Biochemist: Our target is a group II intron maturase-specific domain-containing protein from Bacteria, and the binder is a 64-residue minibinder. Every structure and every verdict on binding we discuss is computed, not measured at the bench. Here are the two chains.
Target: MKHLTGRTQSRSWAEIRDSLRRAVTGWVNYYALADAKRHMAELDEHLRRRMRQLAWKQWKTCKRRQQRLKQLGVSDYWAIRAGGASQGPWRMSKSPPLHHALSNRYWHKVGLVSFSQQYQLRRT
Starting binder: MSDEEIFEELIKRFEGLPEDADDKEMLELLEQMAKVPSPGNPKNVLKFADALAKIQARVIFKEE

Structure prediction before any mutation:
Amino acid sequence: MKHLTGRTQSRSWAEIRDSLRRAVTGWVNYYALADAKRHMAELDEHLRRRMRQLAWKQWKTCKRRQQRLKQLGVSDYWAIRAGGASQGPWRMSKSPPLHHALSNRYWHKVGLVSFSQQYQLRRT
Amino acid sequence: MSDEEIFEELIKRFEGLPEDADDKEMLELLEQMAKVPSPGNPKNVLKFADALAKIQARVIFKEE
Repeated sequence: MKHLTGRTQSRSWAEIRDSLRRAVTGWVNYYALADAKRHMAELDEHLRRRMRQLAWKQWKTCKRRQQRLKQLGVSDYWAIRAGGASQGPWRMSKSPPLHHALSNRYWHKVGLVSFSQQYQLRRT
Repeated sequence: MSDEEIFEELIKRFEGLPEDADDKEMLELLEQMAKVPSPGNPKNVLKFADALAKIQARVIFKEE
């Protein structure tokens, strides 16, 4: 209870996710063109890459990056090599270790709000 | 203002938010961007995706 004031605004992931779903659905409804399905998939690829970049930036240190990759199922060997890499976060976001760790399956599991997902829902 | 100019102003406000900005403020700007009928160009569409990523990353990656 003491930590619910000020900093967090008291919104859960579920509440934020619902707000995001509504916003993205409204936006997608405006973009429902004949070939929009392919465009939504391309936007999702960009979104997921940006998500991987942001994760890499937040992990910050070599040690934390190794730990996080291992926790996400990357082998010890590849986690150590990736964590010590000199590439910037945007380039690392395309790398195989980050793709394996933060895969499409991972994004589905955590409930990432995506363009394709909301596009498909509006059509049903 | 044109739809593109409105969208670009909202993007600018979103990108100018401090790192400790309130989730409510971020969500309100995203919702306003989503209501603009035409972002005008492909770059602005990608920036909407970037804003969506920032909000979600803040929550998804915050607690580890």
How does the starting design sit?

Structural biologist: In the model, the binder lays helices 2 and 3 across a largely greasy face of the target. From helix 2, Leu27 packs against the target's Ile16, Ser19 and Leu20. Helix 3 does most of the work: Leu52 reaches the target's Leu20, Val24, Leu47 and Phe115, while Ile60 covers Trp13 and Val110. Polar contacts sit among these. The binder's Asp50 forms a salt bridge with the target's Arg50, and Gln56 hydrogen-bonds to the backbone of Val113. This design is our first baseline.

Biochemist: Start with Leu30→Phe/Glu64→Gln, one change in helix 2 and one in the tail. Is the pair something I'd regret ordering, binding-wise?

Structural biologist: No, binding is predicted to improve, so both mutations join the baseline. Leu30 only grazes the target's Leu20 and Ala23, whereas Phe30 packs firmly on both and adds Val24. Residue 64 has no steady target contact before or after. The larger aromatic ring probably covers more of this greasy patch, but the two changes come together, so the gain can't be assigned to either one.

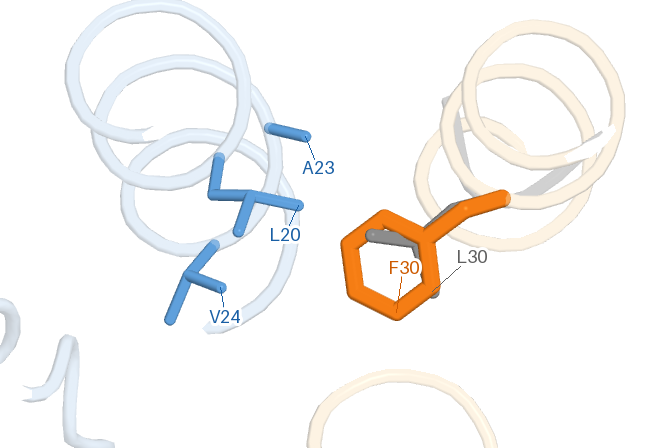
Leu30→Phe beside the target's Leu20, Ala23 and Val24, with the old side chain in gray, the new one in orange and target residues in blue. Only one of the repeated predictions is pictured each time, with dashes for its possible hydrogen bonds; the discussion ignores those that don't recur across predictions.

Biochemist: Next is Phe48→Trp, in helix 3. If you have time, could you check whether it gives the target a stronger partner than the baseline?

Structural biologist: No, a weaker one by prediction, so Phe48 stays. Phe48 packs on the target's Trp27 and Phe115. Trp48 keeps both and adds Val24, but nearby Val45 loses its contact with the target's Tyr31. Perhaps the bulkier ring fits less comfortably here, even though it touches more.

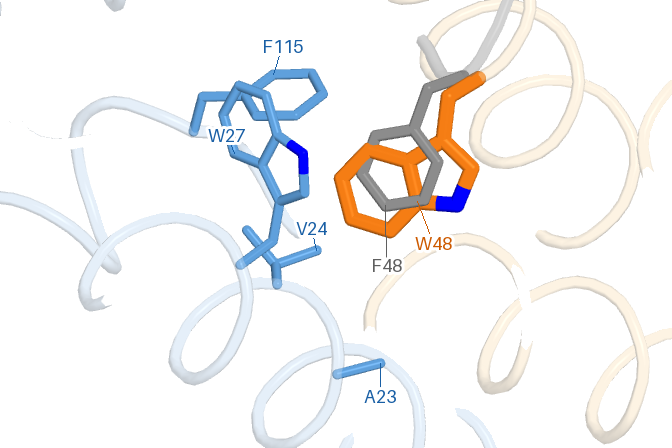
Phe48→Trp with the target's Ala23, Val24, Trp27 and Phe115.

Biochemist: Now Asp23→Pro, in helix 2. How does that variant fare against the baseline?

Structural biologist: It's expected to fare about equally, and the baseline doesn't change. Asp23 makes only slight contact with the target's Ile16, and Pro23 does the same. With so little touching the target, there is probably little to gain or lose.

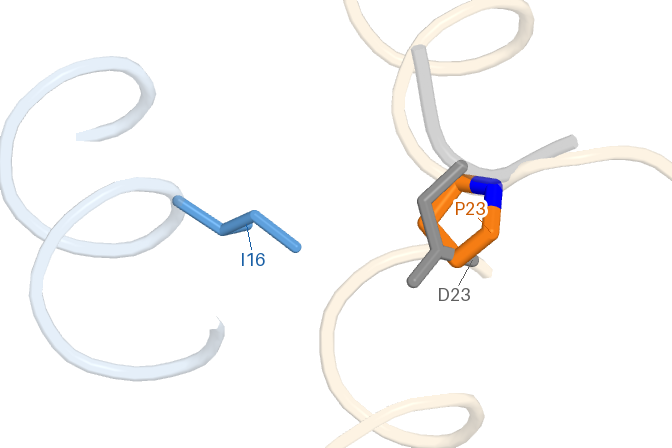
Asp23→Pro near the target's Ile16.

Biochemist: Ile55→Lys swaps a greasy helix 3 residue for a charged one. Would I regret ordering it?

Structural biologist: Probably; predicted binding gets far worse, and Ile55 is kept. Ile55 packs on the target's Leu20, while Lys55 lies against Trp13 and the whole pose shifts. Leu27 swaps Leu20 for Glu15, and Phe30 gives up Ala23 and Val24 for Ile16. Phe7 does pick up Trp27. The likely problem is a positive charge where the interface wants a greasy side chain.

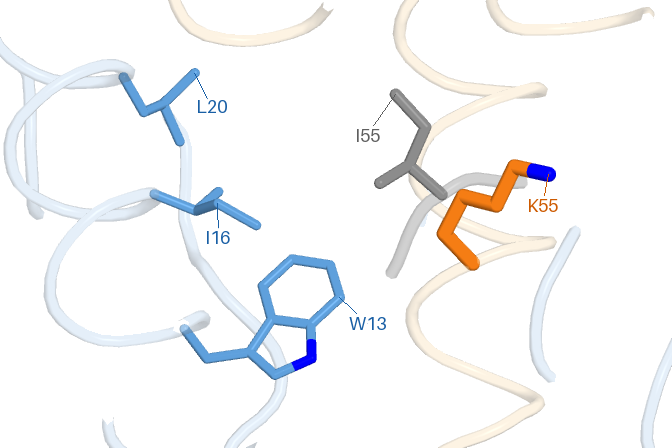
Ile55→Lys with the target's Trp13, Ile16 and Leu20.

Biochemist: Consider Ala53→Trp/Gln56→Tyr, both in helix 3. Does the double mutant make a stronger partner than the baseline?

Structural biologist: No, a much weaker one in the predictions, so neither mutation is carried forward. The contacts alone don't show why. Trp53 keeps Ala53's packing on the target's Arg50 and Met51, adds Leu47 and hydrogen-bonds to Arg50's backbone. Tyr56 preserves all of Gln56's contacts, including the hydrogen bond to Val113's backbone. Around them, Ala57 loses Met51, Ile60 trades Val110 for Leu4, and Leu52 gains Val113. Two large rings may crowd the helix, though the trial can't say which matters more.

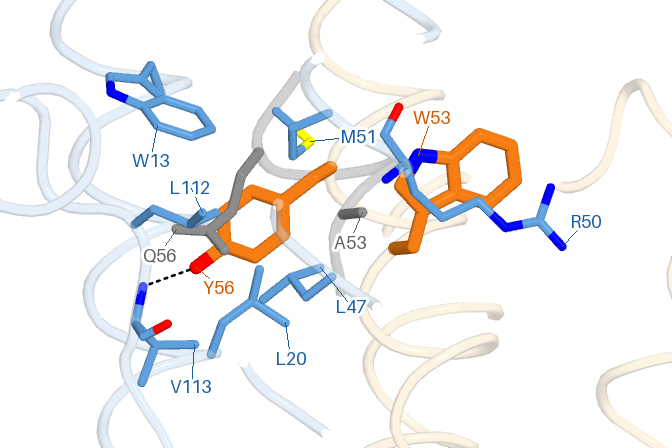
Ala53→Trp and Gln56→Tyr with the target's Trp13, Leu20, Leu47, Arg50, Met51, Leu112 and Val113.

Biochemist: Then Lys24→Asp/Phe30→Trp, both in helix 2. How does this one fare?

Structural biologist: Worse, according to the model, so Lys24 and Phe30 remain. On paper the swap looks attractive: Lys24 packs on the target's Arg11, and Asp24 replaces that with a salt bridge. Trp30 holds the same three residues as Phe30, namely Leu20, Ala23 and Val24. Elsewhere Leu52 loses Val24, while Phe61 gains packing on Gln58. These contacts don't account for the drop, and the pair can't be separated.

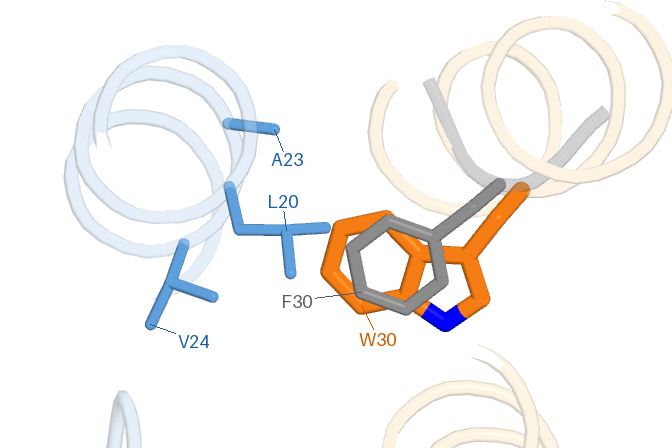
Phe30→Trp with the target's Leu20, Ala23 and Val24.

Biochemist: What about Ile60→Gln, near the end of helix 3? Is it one to regret?

Structural biologist: Probably; binding is predicted to be far worse, and Ile60 stays. Ile60 packs on the target's Trp13 and Val110, but Gln60 keeps only Val110. Neighbors change too: Gln56 loses both its packing on Val113 and its hydrogen bond to that residue's backbone, and Leu52 swaps Val24 for Val113. Phe61 gains Gln58. A polar side chain is probably a poor replacement for a greasy one against that tryptophan.

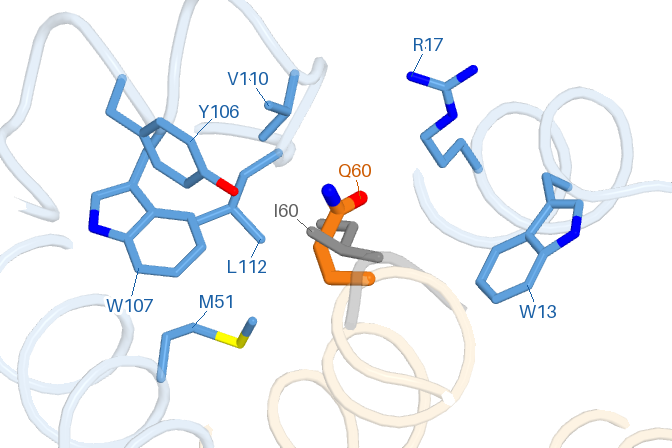
Ile60→Gln with the target's Trp13, Arg17, Met51, Tyr106, Trp107, Val110 and Leu112.

Biochemist: Back to position 53, with Ala53→Met on its own. Stronger partner or weaker?

Structural biologist: A far weaker one, as modelled, so Ala53 is retained. Met53 still packs on the target's Arg50 and Met51 and even adds Leu47. Around it, though, Gln56 loses Met51, Ala57 loses Leu54, and Phe61 gives up its backbone hydrogen bond to Gln58, packing on that residue instead. Gln64 gains a hydrogen bond to Tyr106. The longer side chain may be pushing its neighbors out of place.

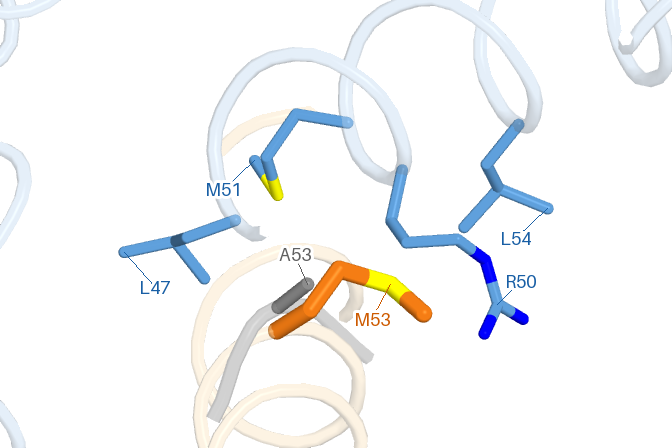
Ala53→Met with the target's Leu47, Arg50, Met51 and Leu54.

Biochemist: Phe61→Ser removes an aromatic ring at the end of helix 3. How does the variant do against the baseline?

Structural biologist: About equally, by prediction, and Phe61 stays in the baseline. That's surprising. Phe61 packs on the target's Met51, Ala55 and Trp107 and makes a backbone hydrogen bond to Gln58, whereas Ser61 only brushes Gln58. Ile60 also loses Val110. In return, Glu63 packs on Trp13 and Gln64 hydrogen-bonds to Tyr106. Those gains might compensate, but the contacts don't settle it.

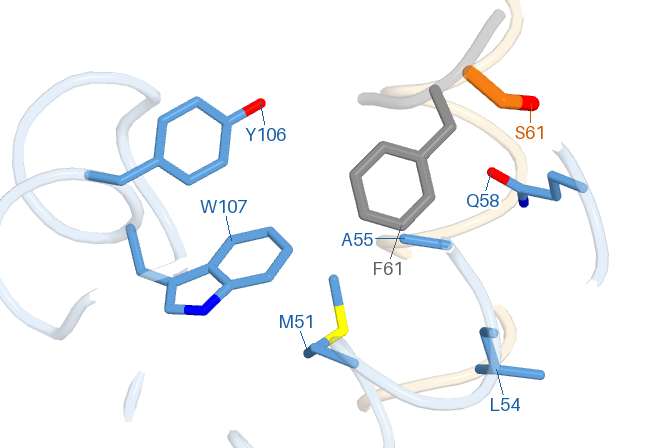
Phe61→Ser with the target's Met51, Leu54, Ala55, Gln58, Tyr106 and Trp107.

Biochemist: Gln56→Ile/Phe61→His changes two helix 3 positions at once. Would I regret that order?

Structural biologist: Probably; the prediction is far worse binding, so both original residues stay. Ile56 keeps the target's Trp13, Leu20, Met51 and Leu112 but loses Val113, both the packing and the hydrogen bond to its backbone. His61 packs only on Gln58. Ala57 trades Met51 for a backbone hydrogen bond to Gln58, Ile60 loses Val110, and Leu52 gains Val113. Isoleucine can't replace glutamine's side-chain hydrogen bond, which may be part of the cost, but this pair doesn't isolate it.

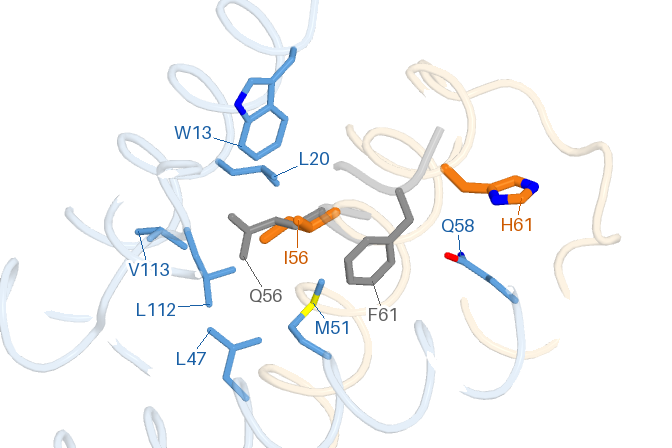
Gln56→Ile and Phe61→His with the target's Trp13, Leu20, Leu47, Met51, Gln58, Leu112 and Val113.

Biochemist: Now Ala34→Gln/Ala53→Pro, one in helix 2 and one in helix 3. Does this give the target a stronger partner?

Structural biologist: No, a far weaker one is predicted, and both alanines stay. In the baseline, Ala34 packs on the target's Ala23, and Ala53 on Arg50 and Met51. For the double mutant, the model can't place the binder reliably, so there are no new contacts to interpret. Proline commonly disrupts a helix, which makes it a plausible suspect, but the glutamine arrives with it.

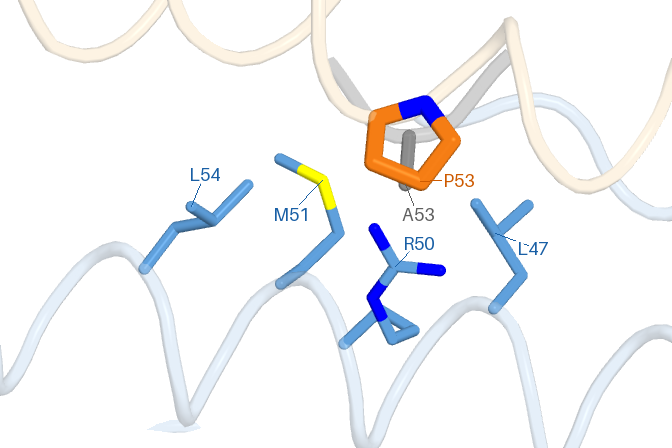
Ala53→Pro with the target's Leu47, Arg50, Met51 and Leu54.

Biochemist: Ala49→Asp puts a charge on helix 3. How does it fare?

Structural biologist: It fares worse in the predictions, so Ala49 remains. Ala49 packs on the target's Phe115. Asp49 keeps that, adds His46 and Leu47, and its side chain hydrogen-bonds to Leu47's backbone. More contacts, then, but a poorer predicted result. Perhaps there's little room here for anything larger than alanine.

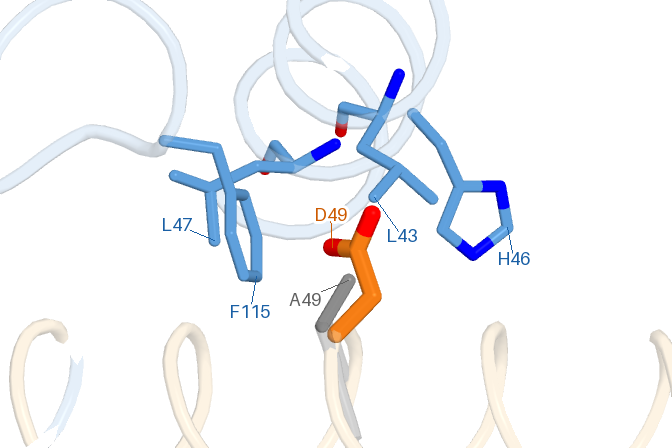
Ala49→Asp with the target's Leu43, His46, Leu47 and Phe115.

Biochemist: Lys54→Leu/Phe61→Leu makes two helix 3 positions leucine. Something to regret?

Structural biologist: Not really; binding is predicted to be about the same, and the baseline stands. Lys54 hardly meets the target's Leu54, while the binder's new Leu54 packs on it. Leu61 keeps Ala55, Trp107 and the backbone hydrogen bond to Gln58, but exchanges Met51 for Leu54. Ile60 gains Leu112 as Gln56 loses Met51. The small gains and losses may simply offset each other.

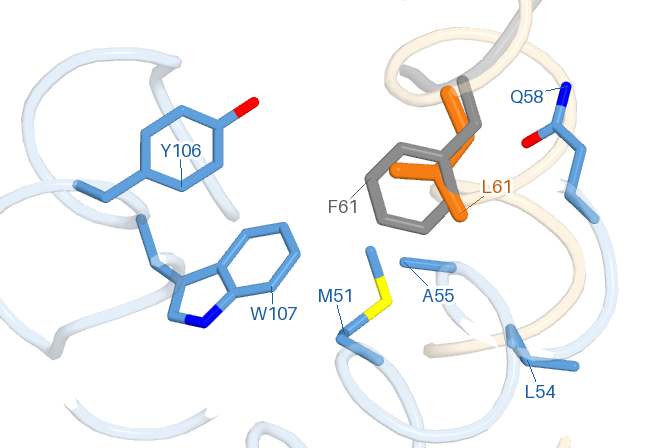
Phe61→Leu with the target's Met51, Leu54, Ala55, Gln58, Tyr106 and Trp107.

Biochemist: Asp23→Trp/Ala53→Glu revisits two positions together. Is the result a stronger partner than the baseline?

Structural biologist: No, a far weaker one by computation, so Asp23 and Ala53 are kept. Again the model finds no trustworthy placement for the binder, so the contacts can't explain the failure. The baseline has Asp23 just grazing the target's Ile16 and Ala53 packed on Arg50 and Met51. Both replacements are much larger than what they replace, which may contribute, but we can't divide the blame.

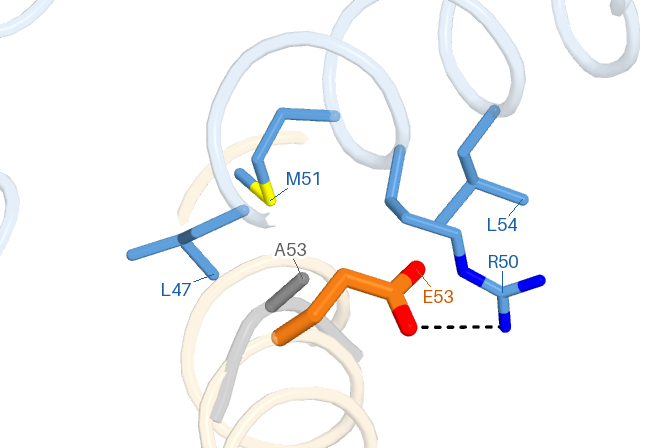
Ala53→Glu with the target's Leu47, Arg50, Met51 and Leu54.

Biochemist: Phe30→Thr/Leu46→Thr puts small polar residues in helices 2 and 3. How does that compare?

Structural biologist: It's predicted to fare far worse, and Phe30 and Leu46 stay. Phe30 packs on the target's Leu20, Ala23 and Val24, whereas Thr30 just skims Leu20. Thr46 still packs on His46, as Leu46 does. Further away, Pro39 loses Tyr31, and Leu52 loses Leu20 and Leu47. Losing greasy surface at position 30 is a likely contributor, though both changes are in play.

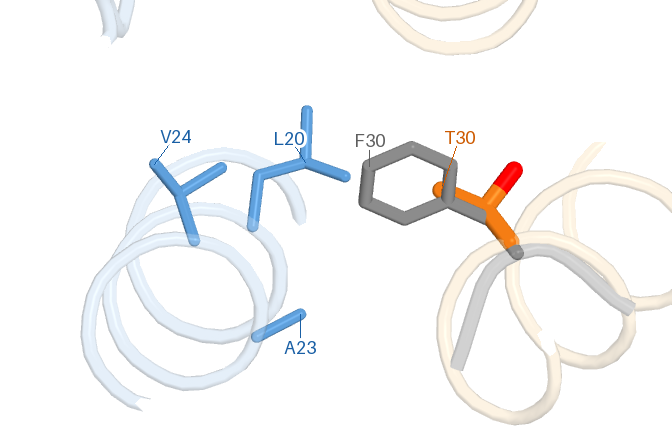
Phe30→Thr with the target's Leu20, Ala23 and Val24.

Biochemist: Pro37→Val is in the loop between helices 2 and 3. Would I regret ordering it?

Structural biologist: No, binding is predicted to improve, and Val37 joins Phe30 and Gln64 in the baseline. Pro37 packs on the target's Tyr30. Val37 leaves that residue, packs on Trp27 and makes a backbone hydrogen bond to it. Val45 loses Tyr31 along the way. The new pairing with Trp27, greasy contact plus hydrogen bond, probably outweighs what is lost.

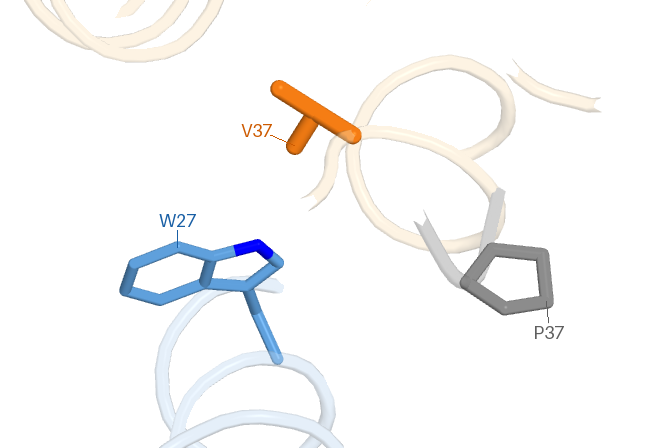
Pro37→Val near the target's Trp27, with the old binder laid onto the new pose.

Biochemist: Against that updated baseline, take Lys24→Glu/Ala49→Val. Does it make a stronger partner?

Structural biologist: No, a weaker one is predicted, so Lys24 and Ala49 stay. Lys24 now barely meets the target's Arg11, and Glu24 forms a salt bridge with it. Val49 keeps Phe115 and adds Leu43, His46 and Leu47. The contact list grows, yet the prediction falls. Valine's extra bulk at 49 may be unwelcome, but the paired change leaves that open.

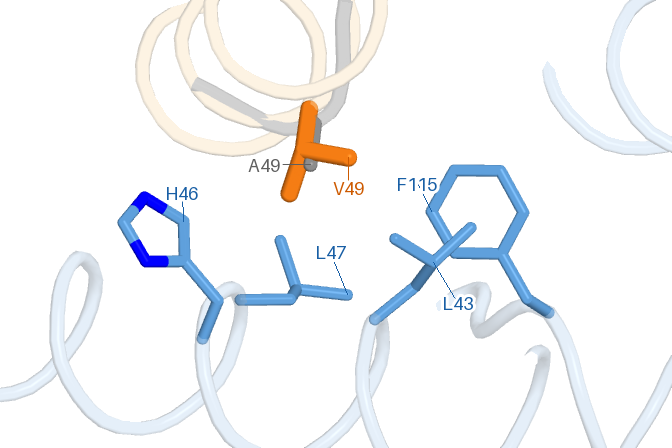
Ala49→Val with the target's Leu43, His46, Leu47 and Phe115.

Biochemist: Asp23→Pro/Glu63→Asn pairs a helix 2 change with one late in helix 3. How does it fare?

Structural biologist: About equally, as far as the model can tell, so the baseline is unchanged. Asp23 and Pro23 both pack on the target's Ile16. Glu63 has no steady partner, and Asn63 makes only faint contact with Gln9 and Arg68. Leu27 loses Ile16, apparently without much consequence. Both sites seem to contribute little.

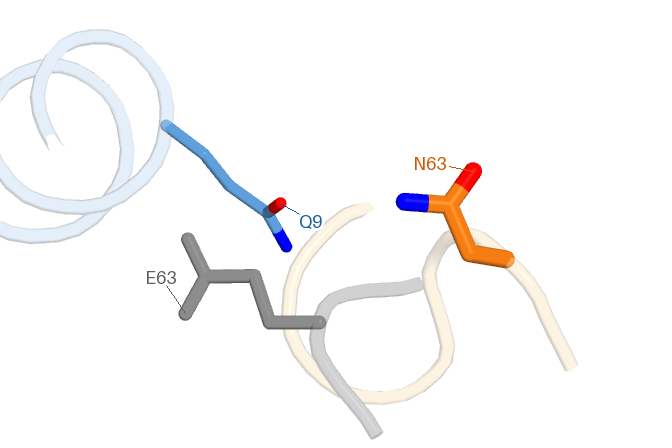
Glu63→Asn near the target's Gln9, with the old binder laid onto the new pose.

Biochemist: Phe61→His, now by itself. Is it one I'd regret?

Structural biologist: Probably; predicted binding gets worse, and Phe61 stays. His61 loses the target's Met51, Ala55 and Trp107, along with the backbone hydrogen bond to Gln58, and packs on Gln58 instead. Ala57 picks up a backbone hydrogen bond to Gln58 and Glu63 packs on Trp13, but Ile60 loses Val110. Lost packing can't be the whole story, because Ser61 gives up just as much and is predicted to hold level, albeit on the earlier baseline.

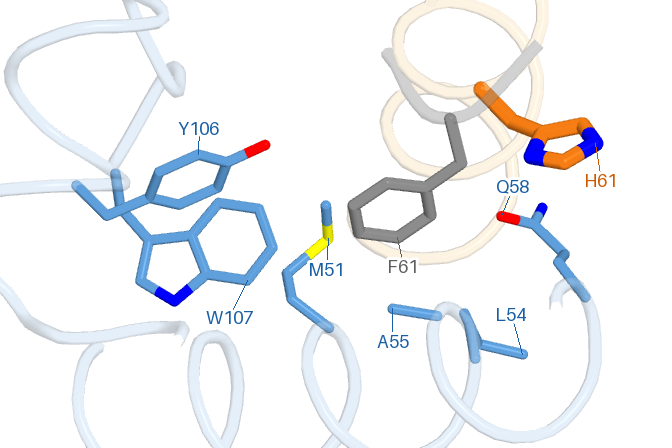
Phe61→His with the target's Met51, Leu54, Ala55, Gln58, Tyr106 and Trp107.

Biochemist: So which design finishes as the overall best?

Structural biologist: The baseline we now hold: the start plus Leu30→Phe, Glu64→Gln and Pro37→Val. It's predicted to bind far better than the starting design, with a confidently modelled interface.
Final binder: MSDEEIFEELIKRFEGLPEDADDKEMLELFEQMAKVVSPGNPKNVLKFADALAKIQARVIFKEQ

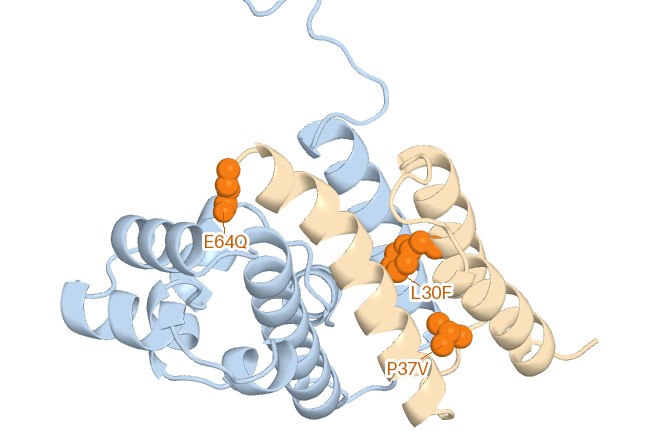
The whole final complex, with the target in pale blue, the binder in pale orange and the side chains that differ from the start as orange spheres.

Biochemist: What does this target want from a binder?

Structural biologist: The predictions favor greasy side chains along helices 2 and 3. Ile55 against the target's Leu20 and Ile60 against Trp13 and Val110 have the clearest support, since a lone polar or charged replacement at either is far worse. Phe48 suits Trp27 and Phe115 better than tryptophan does. At 30, phenylalanine is favored over Leu20, Ala23 and Val24, though every trial there includes a second change. In the loop, Val37 on Trp27 is favored over proline.

Alanine is favored at 53: methionine alone is far worse, and every pair that changes it fails badly. It's also favored at 49, where aspartate alone is worse and valine loses in a pair. Gln56, with its hydrogen bond to Val113's backbone, looks worth keeping, but it's only tested alongside other changes. Position 61 is harder to read: serine holds level, leucine does too in a pair, and histidine is worse. Position 23 accepts proline, and 63 seems undemanding.

What the predictions advise against is charge or polarity in the greasy core, extra bulk at 49 and 53, and judging a mutation by its contact count. Several variants here gain contacts, even a salt bridge to Arg11, and are still predicted to bind worse.